Substitutions in a nanobody against the GdmH transporter

Target, the GdmH transporter (possibly one domain of it): MKLRTGVAVAAVVALGWGEWLNRRWSGVLVRPGEGGSEAVVVLGYRNTGTTANLVNRWRVRAGLRSVSAGDGRATRVIFTGGATGAGASEARLMAGHARSVLGFDGTVLLEEESRTTWENVTNVIPLIEDADRIKIVSQPAHALKARAYLRRQRPDLAERLVPAADYRFGEWLLLKPLLALYGLWTLRRLHHDERRA

Starting binder, a nanobody (VHH): EVQLVESGGGLVQPGGSLRLSCAASGFTFRYYKASWVRQAPGKGLEWIGRISTAGRTKYNPSLKSLVTISRDNSKNTLYLQMNSLRAEDTATYYCATEGLYVDGKDMNYWGQGTTVTVSS

In silico complex, binder last:
Amino acid sequence: MKLRTGVAVAAVVALGWGEWLNRRWSGVLVRPGEGGSEAVVVLGYRNTGTTANLVNRWRVRAGLRSVSAGDGRATRVIFTGGATGAGASEARLMAGHARSVLGFDGTVLLEEESRTTWENVTNVIPLIEDADRIKIVSQPAHALKARAYLRRQRPDLAERLVPAADYRFGEWLLLKPLLALYGLWTLRRLHHDERRA
Amino acid sequence: EVQLVESGGGLVQPGGSLRLSCAASGFTFRYYKASWVRQAPGKGLEWIGRISTAGRTKYNPSLKSLVTISRDNSKNTLYLQMNSLRAEDTATYYCATEGLYVDGKDMNYWGQGTTVTVSS
Repeated sequence: MKLRTGVAVAAVVALGWGEWLNRRWSGVLVRPGEGGSEAVVVLGYRNTGTTANLVNRWRVRAGLRSVSAGDGRATRVIFTGGATGAGASEARLMAGHARSVLGFDGTVLLEEESRTTWENVTNVIPLIEDADRIKIVSQPAHALKARAYLRRQRPDLAERLVPAADYRFGEWLLLKPLLALYGLWTLRRLHHDERRA
Repeated sequence: EVQLVESGGGLVQPGGSLRLSCAASGFTFRYYKASWVRQAPGKGLEWIGRISTAGRTKYNPSLKSLVTISRDNSKNTLYLQMNSLRAEDTATYYCATEGLYVDGKDMNYWGQGTTVTVSS
């Protein structure tokens, strides 16, 4: 009885902690913003097949739901990420999923050269620098890392960062505590690197 | 109206250098990868190289030491620098772009070409 109750309470606390931390990260280094043109940047994940894998399919969904309603002509979606091997780039596989599976008919641009998050940010700058509002989409911790990189590379563009829909309550519920642990580790490395700079 | 207009062609002596330009209008040039292609008289198309939206280049290995591709997005212009020109470099030179992913396809635009003649 007491052992089973303690495990259940610990599980609920861990799930709640995972949800809270990921939600908090999705709101860091962004400001509210309205109007003007919009760029939605979707970061790719390593993909070795001929179609988008589970993670990239989710990132596409998160990116498309981040597109602002009602002003759709002013929005462009950028898929960024290079090829893992000799096959198609992550960007192209995500674009194929967005178009062929999800029926997205808006403006899509591809950045197909990047192999790191730092490069994703660098290489999308020509595609986003004329946008009034910029959204960066991935898992919340990874998107935060990319927003921090944009601030280091182009503080002027980082001022245009607005919230994306990368966090949704209950999405990946059982994985959120693990994503939170991984995010803490990843973001701790980011703080460490900034102190060395 | 979408346009790509090549310029800078003409007659040049062997060993000389030449810089070709391609002016883009009617679309947002920086969203597109851009390429140079040439066609010698009576021959097929030969790919020279490509420059990505982020400025990374790839070249035809047989031409790599002789050519440099660059772009200036503020001027909507693509450039081809050619050095140590030979008679076999006589051709019509075309610029081309691709990169906007619409309806499951890359959008491709081509210029009309500029002629380079390498002769004494």

The site on the target includes a strand running from Val108 to Glu111, the loops on either side, and Arg76 and Asp130. Helices contribute Arg92, Arg99, Asn123, Pro126 and Leu127. Residues are numbered sequentially along each chain, not by an antibody scheme.

Every structure and binding effect described here is computed, not measured. Each trial alters the working design, the best binder so far, and is compared with it.

1. What does Tyr31→Gln/Gly104→Glu/Asp106→Lys do to the starting binder? Prediction: Predicted affinity falls sharply, and the starting binder is retained. Tyr31, in CDR1, hydrogen-bonds to target Arg76 and Asp130 and lies against Arg76, Leu109 and Leu127. In CDR3, Gly104 only grazes the target and Asp106 has no lasting contact. The variant cannot be placed reliably, so its contacts are unknown. Losing the ring at 31 is a plausible cause, though it is not tested alone.

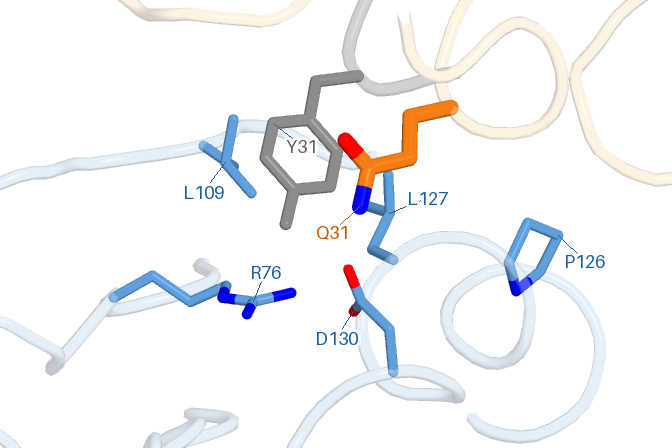
Tyr31→Gln near target Arg76, Leu109, Leu127 and Asp130, with the old side chain gray, the new one orange and target residues blue. Each close-up shows one of several predicted models, with close polar atoms joined by dashes; the text follows the consensus of the predictions, so the two can differ.

2. How does Arg30→Lys/Lys33→Ala/Asp103→Tyr fare? Prediction: The set is predicted to be very harmful and is dropped. In CDR1, Arg30 forms a salt bridge with target Asp130 and hydrogen-bonds to the backbone of target Pro126, while Lys33 pairs with target Glu112. Binder Asp103 has no regular partner. No dependable model of the new complex emerges, but alanine cannot form a salt bridge, which may be part of the cost.

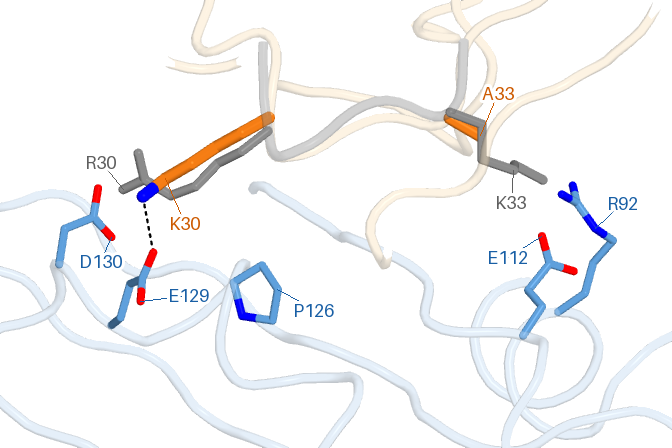
Arg30→Lys/Lys33→Ala with target Arg92, Glu112, Pro126, Glu129 and Asp130.

3. What follows from Tyr31→Trp/Lys58→Asp/Leu100→Gln? Prediction: Predicted affinity is higher, and this becomes the working design. Trp31 gives up tyrosine's hydrogen bonds but still covers target Arg76, Leu109 and Leu127, a patch that may suit its broader ring. Position 58, in CDR2, makes no consistent contact either way, and Gln100, in CDR3, only brushes the target, as leucine did. Binder Tyr101 loses its backbone hydrogen bond to target Val108. The gain cannot be assigned to one substitution.

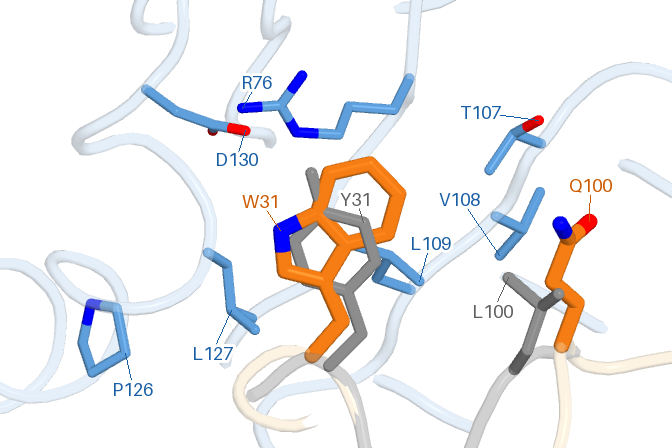
Tyr31→Trp/Leu100→Gln with target Arg76, Thr107, Val108, Leu109 and Leu127.

4. How does Trp31→Val/Gln100→Ala/Asp106→Glu compare? Prediction: It is predicted to weaken binding and is set aside. Val31 reaches target Leu109 and Leu127 but no longer Arg76. Ala100 stays at the margin, and Glu106 preserves the salt bridge that Asp106 now makes with target Arg92. Binder Gly99 and Tyr101 gain hydrogen bonds, but Arg30 and Tyr101 lose some packing. The reduced coverage may outweigh the new bonds.

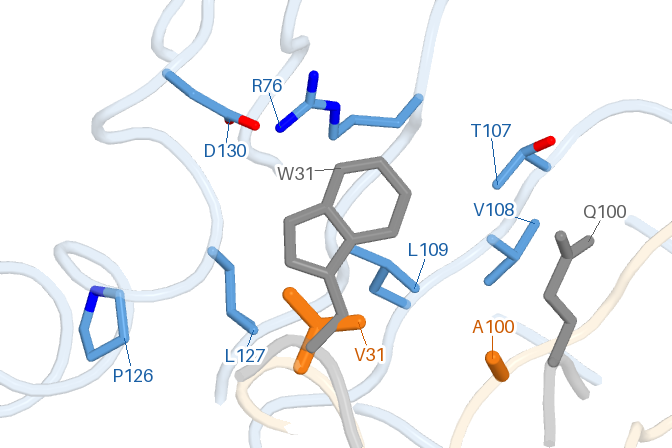
Trp31→Val/Gln100→Ala with target Arg76, Val108, Leu109 and Leu127.

5. What is the effect of Arg30→Lys/Gln100→Ser/Asp106→Leu? Prediction: Predicted affinity is about the same, so the working design stands. Lys30 keeps a salt bridge to target Glu129 but loses arginine's contacts with Pro126 and Asp130. Leu106 gives up the bridge to target Arg92, while Ser100 settles against target Leu109. The losses seem either cheap or offset, which suggests that Lys30 alone does not explain trial 2.

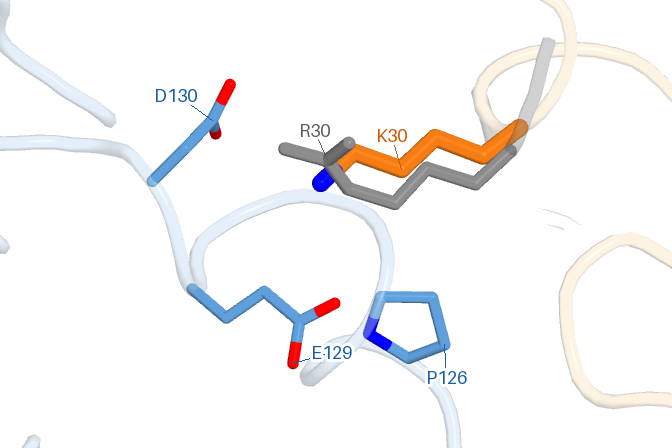
Arg30→Lys beside target Pro126, Glu129 and Asp130.

6. What happens with Thr53→Phe/Val102→Tyr? Prediction: The pair is predicted to destabilize the complex greatly and is not kept. In CDR2, Thr53 rests on target Leu127, and phenylalanine also reaches Glu111 and Pro126. Where Val102 only skims target Arg99, tyrosine lies against Ala95, Gly96, Arg99, Val108 and Leu110 and bonds to the Val108 backbone. Binder Tyr101 moves from target Ala95 and Arg99 to Thr107 and Leu109, so the added contacts may come at the price of a displaced CDR3.

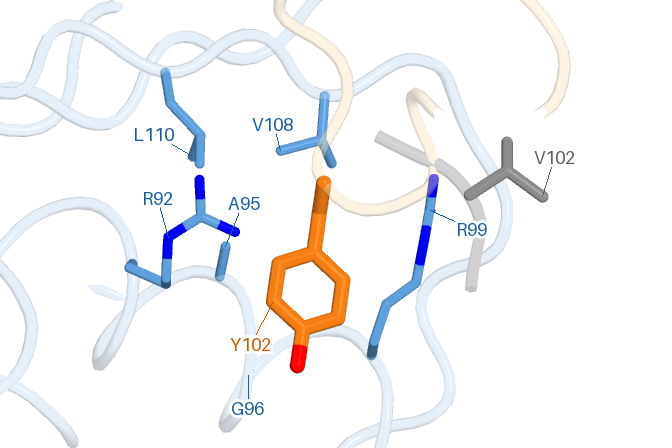
Val102→Tyr with target Ala95, Gly96, Arg99, Val108 and Leu110, the old binder laid onto the new pose.

7. Where does Thr53→Asn/Gln100→Asp leave the binder? Prediction: Predicted affinity is much lower, and neither substitution is kept. Asn53 still meets target Leu127, Asp100 loses glutamine's faint contacts, and binder Asp106 parts from target Arg92. That bridge also disappears in trial 5 without net harm, so the contacts explain little. Asparagine may suit a leucine less well than threonine does, or a charge at 100 may be costly.

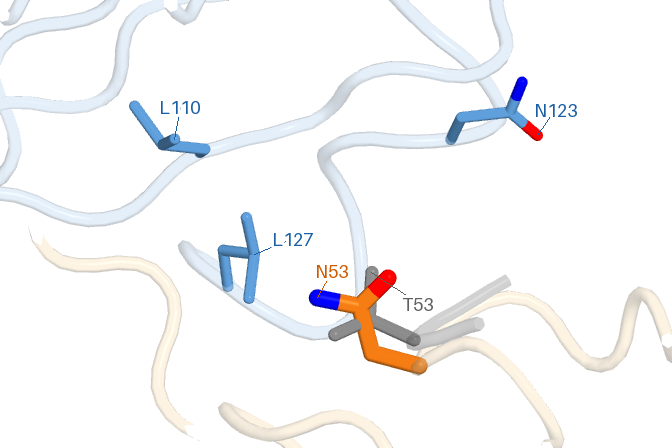
Thr53→Asn with target Leu110, Asn123 and Leu127.

8. What comes of Tyr32→Gly/Gln100→Ile? Prediction: Together they are predicted to strengthen binding, and both are carried forward. Ile100 places a nonpolar side chain on target Leu109, while position 32 has no stable contact before or after. Binder Tyr101 regains its backbone bond to target Val108 and hydrogen-bonds to Arg92, though it leaves Ala95. Binder Arg56 gains a salt bridge to target Glu119, and Asp106 loses its own to Arg92. The pair may seat CDR3 better along the strand.

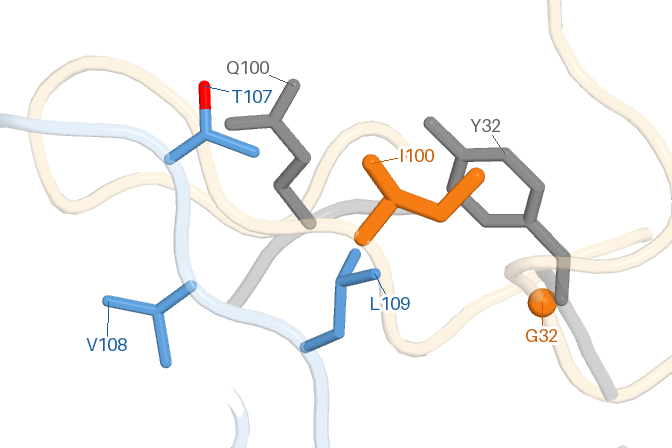
Tyr32→Gly/Gln100→Ile with target Thr107, Val108 and Leu109.

9. How does the complex respond to Arg30→Gly/Tyr101→Gln? Prediction: Predicted affinity falls, leaving the working design unchanged. Gly30 loses arginine's bonds to target Pro126 and Asp130. Gln101 holds on to target Val108 but lacks tyrosine's contacts with Arg92, Arg99 and Leu110. Binder Arg56 also loses its bridge to target Glu119. New bonds from binder Gly104 and Asp106 apparently do not make up the difference.

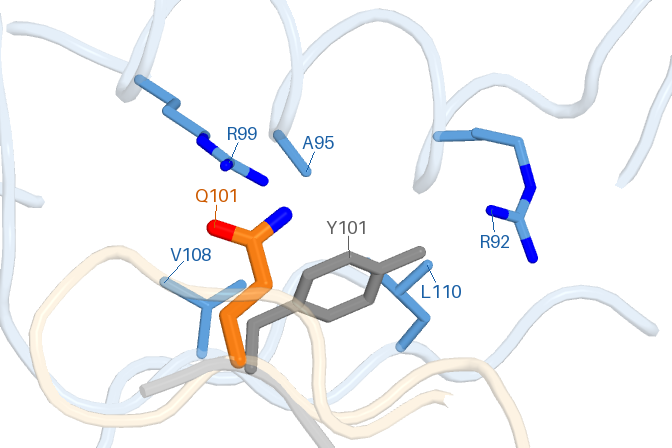
Tyr101→Gln among target Arg92, Arg99, Val108 and Leu110.

10. What does Ala54→Gln/Asp103→Asn do? Prediction: It is predicted to weaken binding greatly and is discarded. Position 54, in CDR2, touches target Asn123 in both forms. Asn103 keeps the backbone bond to target Asp105 and removes a like-charge pairing with it. Binder Gly104 gains hydrogen bonds, while Arg56 loses its bridge to target Glu119. These changes do not account for so large a drop, though space at 54 may be tight.

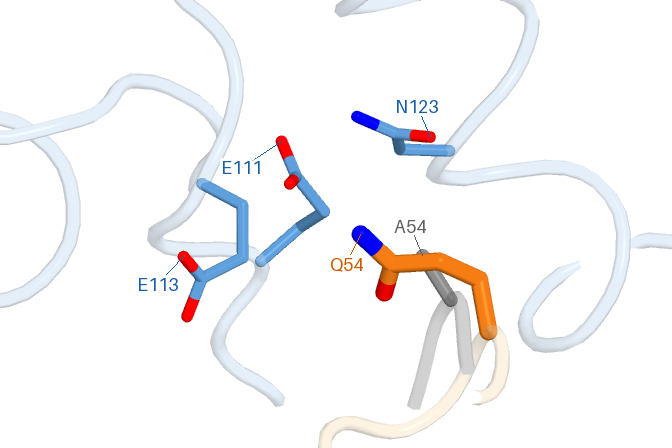
Ala54→Gln with target Glu111, Glu113 and Asn123.

11. How does Val102→Tyr/Asn108→Tyr turn out? Prediction: Predicted affinity is lower, and the working design stays. Val102 lightly touches target Asp105, Gly106 and Thr107, and tyrosine only the last of these. Binder position 108 has no persistent contact in either form. The contacts offer no clear cause, although Tyr102 also accompanies the loss in trial 6.

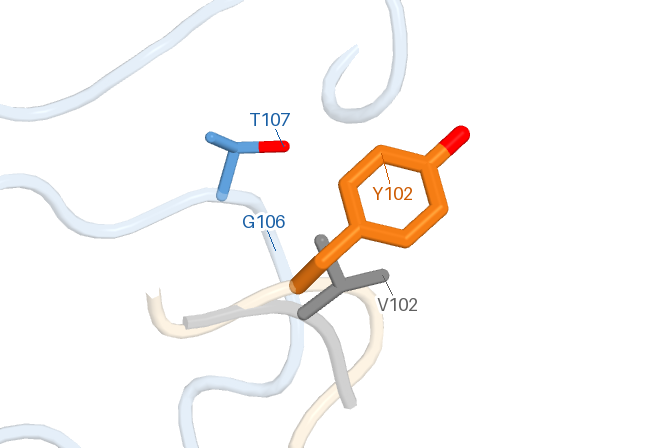
Val102→Tyr beside target Gly106 and Thr107.

12. What results from Thr53→Asn/Ile100→Val/Tyr101→Arg? Prediction: The combination is predicted to be strongly harmful and is left behind. Asn53 and Val100 keep their respective target partners, Leu127 and Leu109. Arg101 retains the backbone bond to target Val108 but loses tyrosine's packing on Val108 and Leu110 and brings a positive charge close to Arg99. Binder Arg56 also ends up near target Arg115. Repulsion may contribute, as may Asn53, which is shared with trial 7.

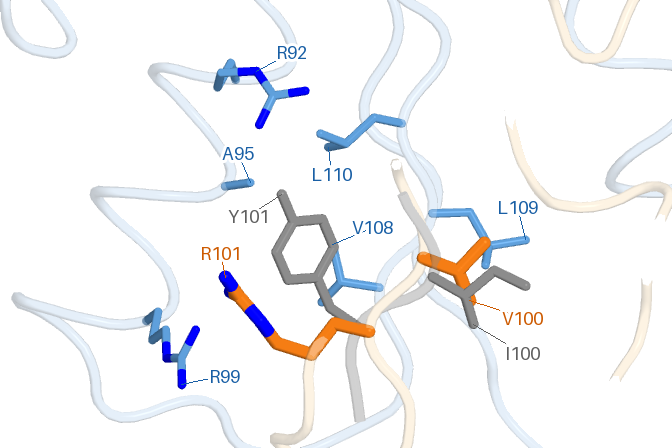
Ile100→Val/Tyr101→Arg with target Arg92, Arg99, Val108, Leu109 and Leu110.

13. What is expected of Trp31→Glu/Ile100→Gln? Prediction: Predicted affinity falls steeply, so the pair is dropped. Trp31 covers target Arg76, Leu109 and Leu127, and Ile100 shares Leu109. The variant's position on the target is too uncertain to read contacts from. Since an earlier working design carries Gln100, the likelier cause is a short, charged glutamate replacing the ring beside the leucines.

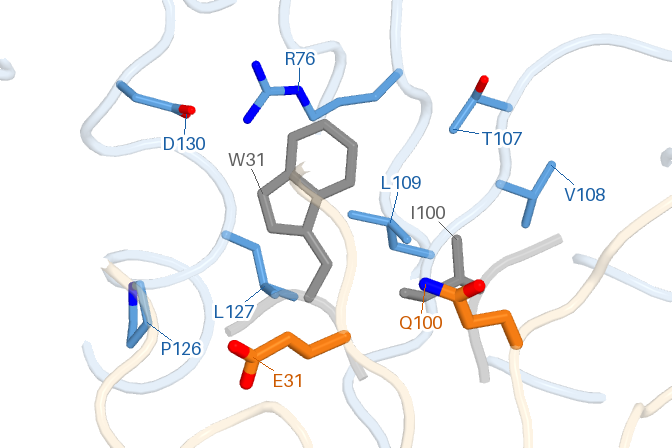
Trp31→Glu/Ile100→Gln with target Arg76, Leu109, Leu127 and Asp130.

14. How does Phe29→Leu/Ile100→Leu compare? Prediction: The pair is predicted to stabilize the complex and joins the working design. Binder position 29 makes no sustained contact either way, and Leu100 lies on target Leu109 as isoleucine did. The backbone of binder Asp103 and Gly104 gains hydrogen bonds to target Thr107, Arg99 and Asp105. Meanwhile Trp31 leaves target Leu127, Arg56 leaves target Glu119, and Tyr101 loses its bond to target Arg92. The benefit may be indirect, arising from how the loops settle.

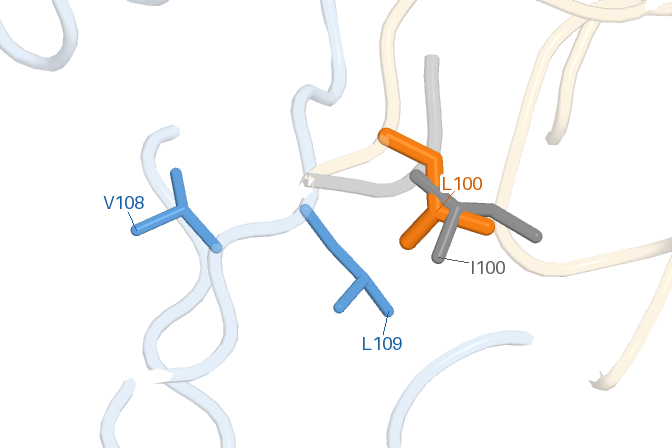
Ile100→Leu beside target Val108 and Leu109.

15. What happens with Gly99→Met/Gly104→Tyr? Prediction: Predicted affinity is far lower, and both glycines stay. Met99 loses glycine's slight contact with target Arg92 and Leu110. Tyr104 still bonds to target Arg99 and leans on Asp105, but loses the backbone bonds with Asp105 and Gly106. Binder Leu100 slips from target Leu109 to Leu110, and Asp103 releases target Thr107. Glycine allows backbone shapes that other residues resist, and this loop may need them.

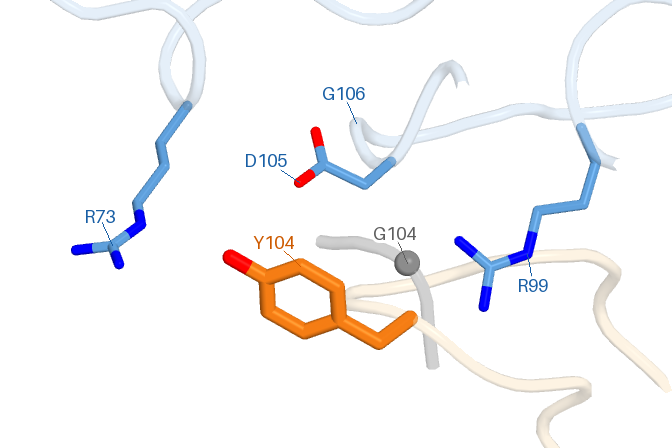
Gly104→Tyr with target Arg73, Arg99, Asp105 and Gly106.

16. What is the effect of Arg56→Leu/Gly99→Asp/Val102→Ile? Prediction: The set is predicted to weaken binding and is not adopted. Leu56 still touches target Glu113 but cannot keep arginine's salt bridge with it. Asp99 pairs with target Arg92 and meets Leu110, yet sits near the like-charged Glu112. Ile102, like valine, only grazes target Thr107, and binder Leu100 comes off target Leu109. The lost contacts and added repulsion may outweigh the new bridge.

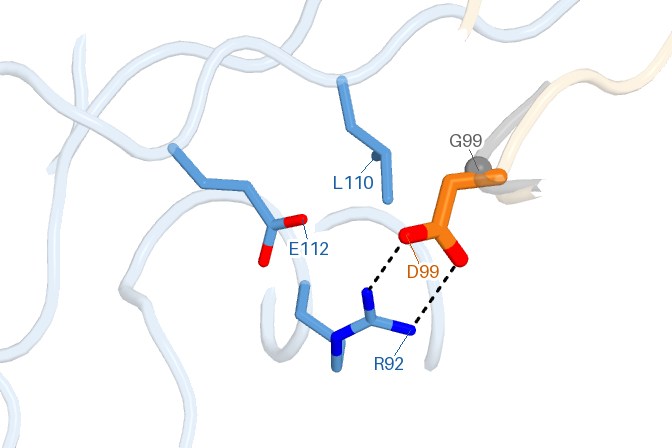
Gly99→Asp with target Arg92, Leu110 and Glu112.

The best design overall comes from trial 14, with much higher predicted affinity than the start and a confidently modelled interface. It differs from the start by Phe29→Leu/Tyr31→Trp/Tyr32→Gly/Lys58→Asp, position 100 having returned to leucine.

Final binder: EVQLVESGGGLVQPGGSLRLSCAASGFTLRWGKASWVRQAPGKGLEWIGRISTAGRTDYNPSLKSLVTISRDNSKNTLYLQMNSLRAEDTATYYCATEGLYVDGKDMNYWGQGTTVTVSS

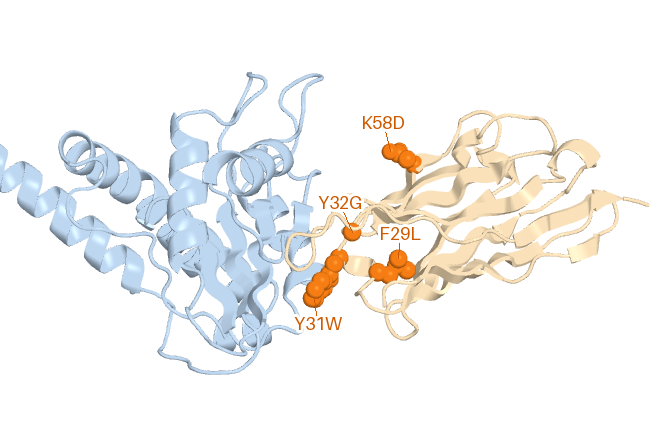
The whole final complex, with the target pale blue, the binder pale orange and side chains that differ from the start as orange spheres.

Because every trial combines substitutions, what this target wants at each position is an inference. The predictions favor a large aromatic residue at binder position 31, against target Arg76 and Leu109, and leucine or isoleucine at 100, also on Leu109. They favor tyrosine at 101, lying against target Arg99 and Val108 with its backbone bonded to the strand. Glycine is preferred at binder positions 99 and 104, with the backbone of 103 and 104 bonding to the target loop from Asp105 to Thr107.

Around this core, the predictions favor small CDR2 residues: Ser52, Thr53 and Ala54 meet target Glu113, Leu127 and Asn123, respectively. Complementary charges complete the modelled interface, with binder Arg30, Lys33, Arg56 and Glu98 paired in that order with target Asp130, Glu112, Glu113 and Arg92. The predictions disfavor variants that remove the ring at binder position 31 or 101, enlarge 53 or 54, put aspartate at 100 or tyrosine at 102, or replace the CDR3 glycines, even when the substitution adds contacts.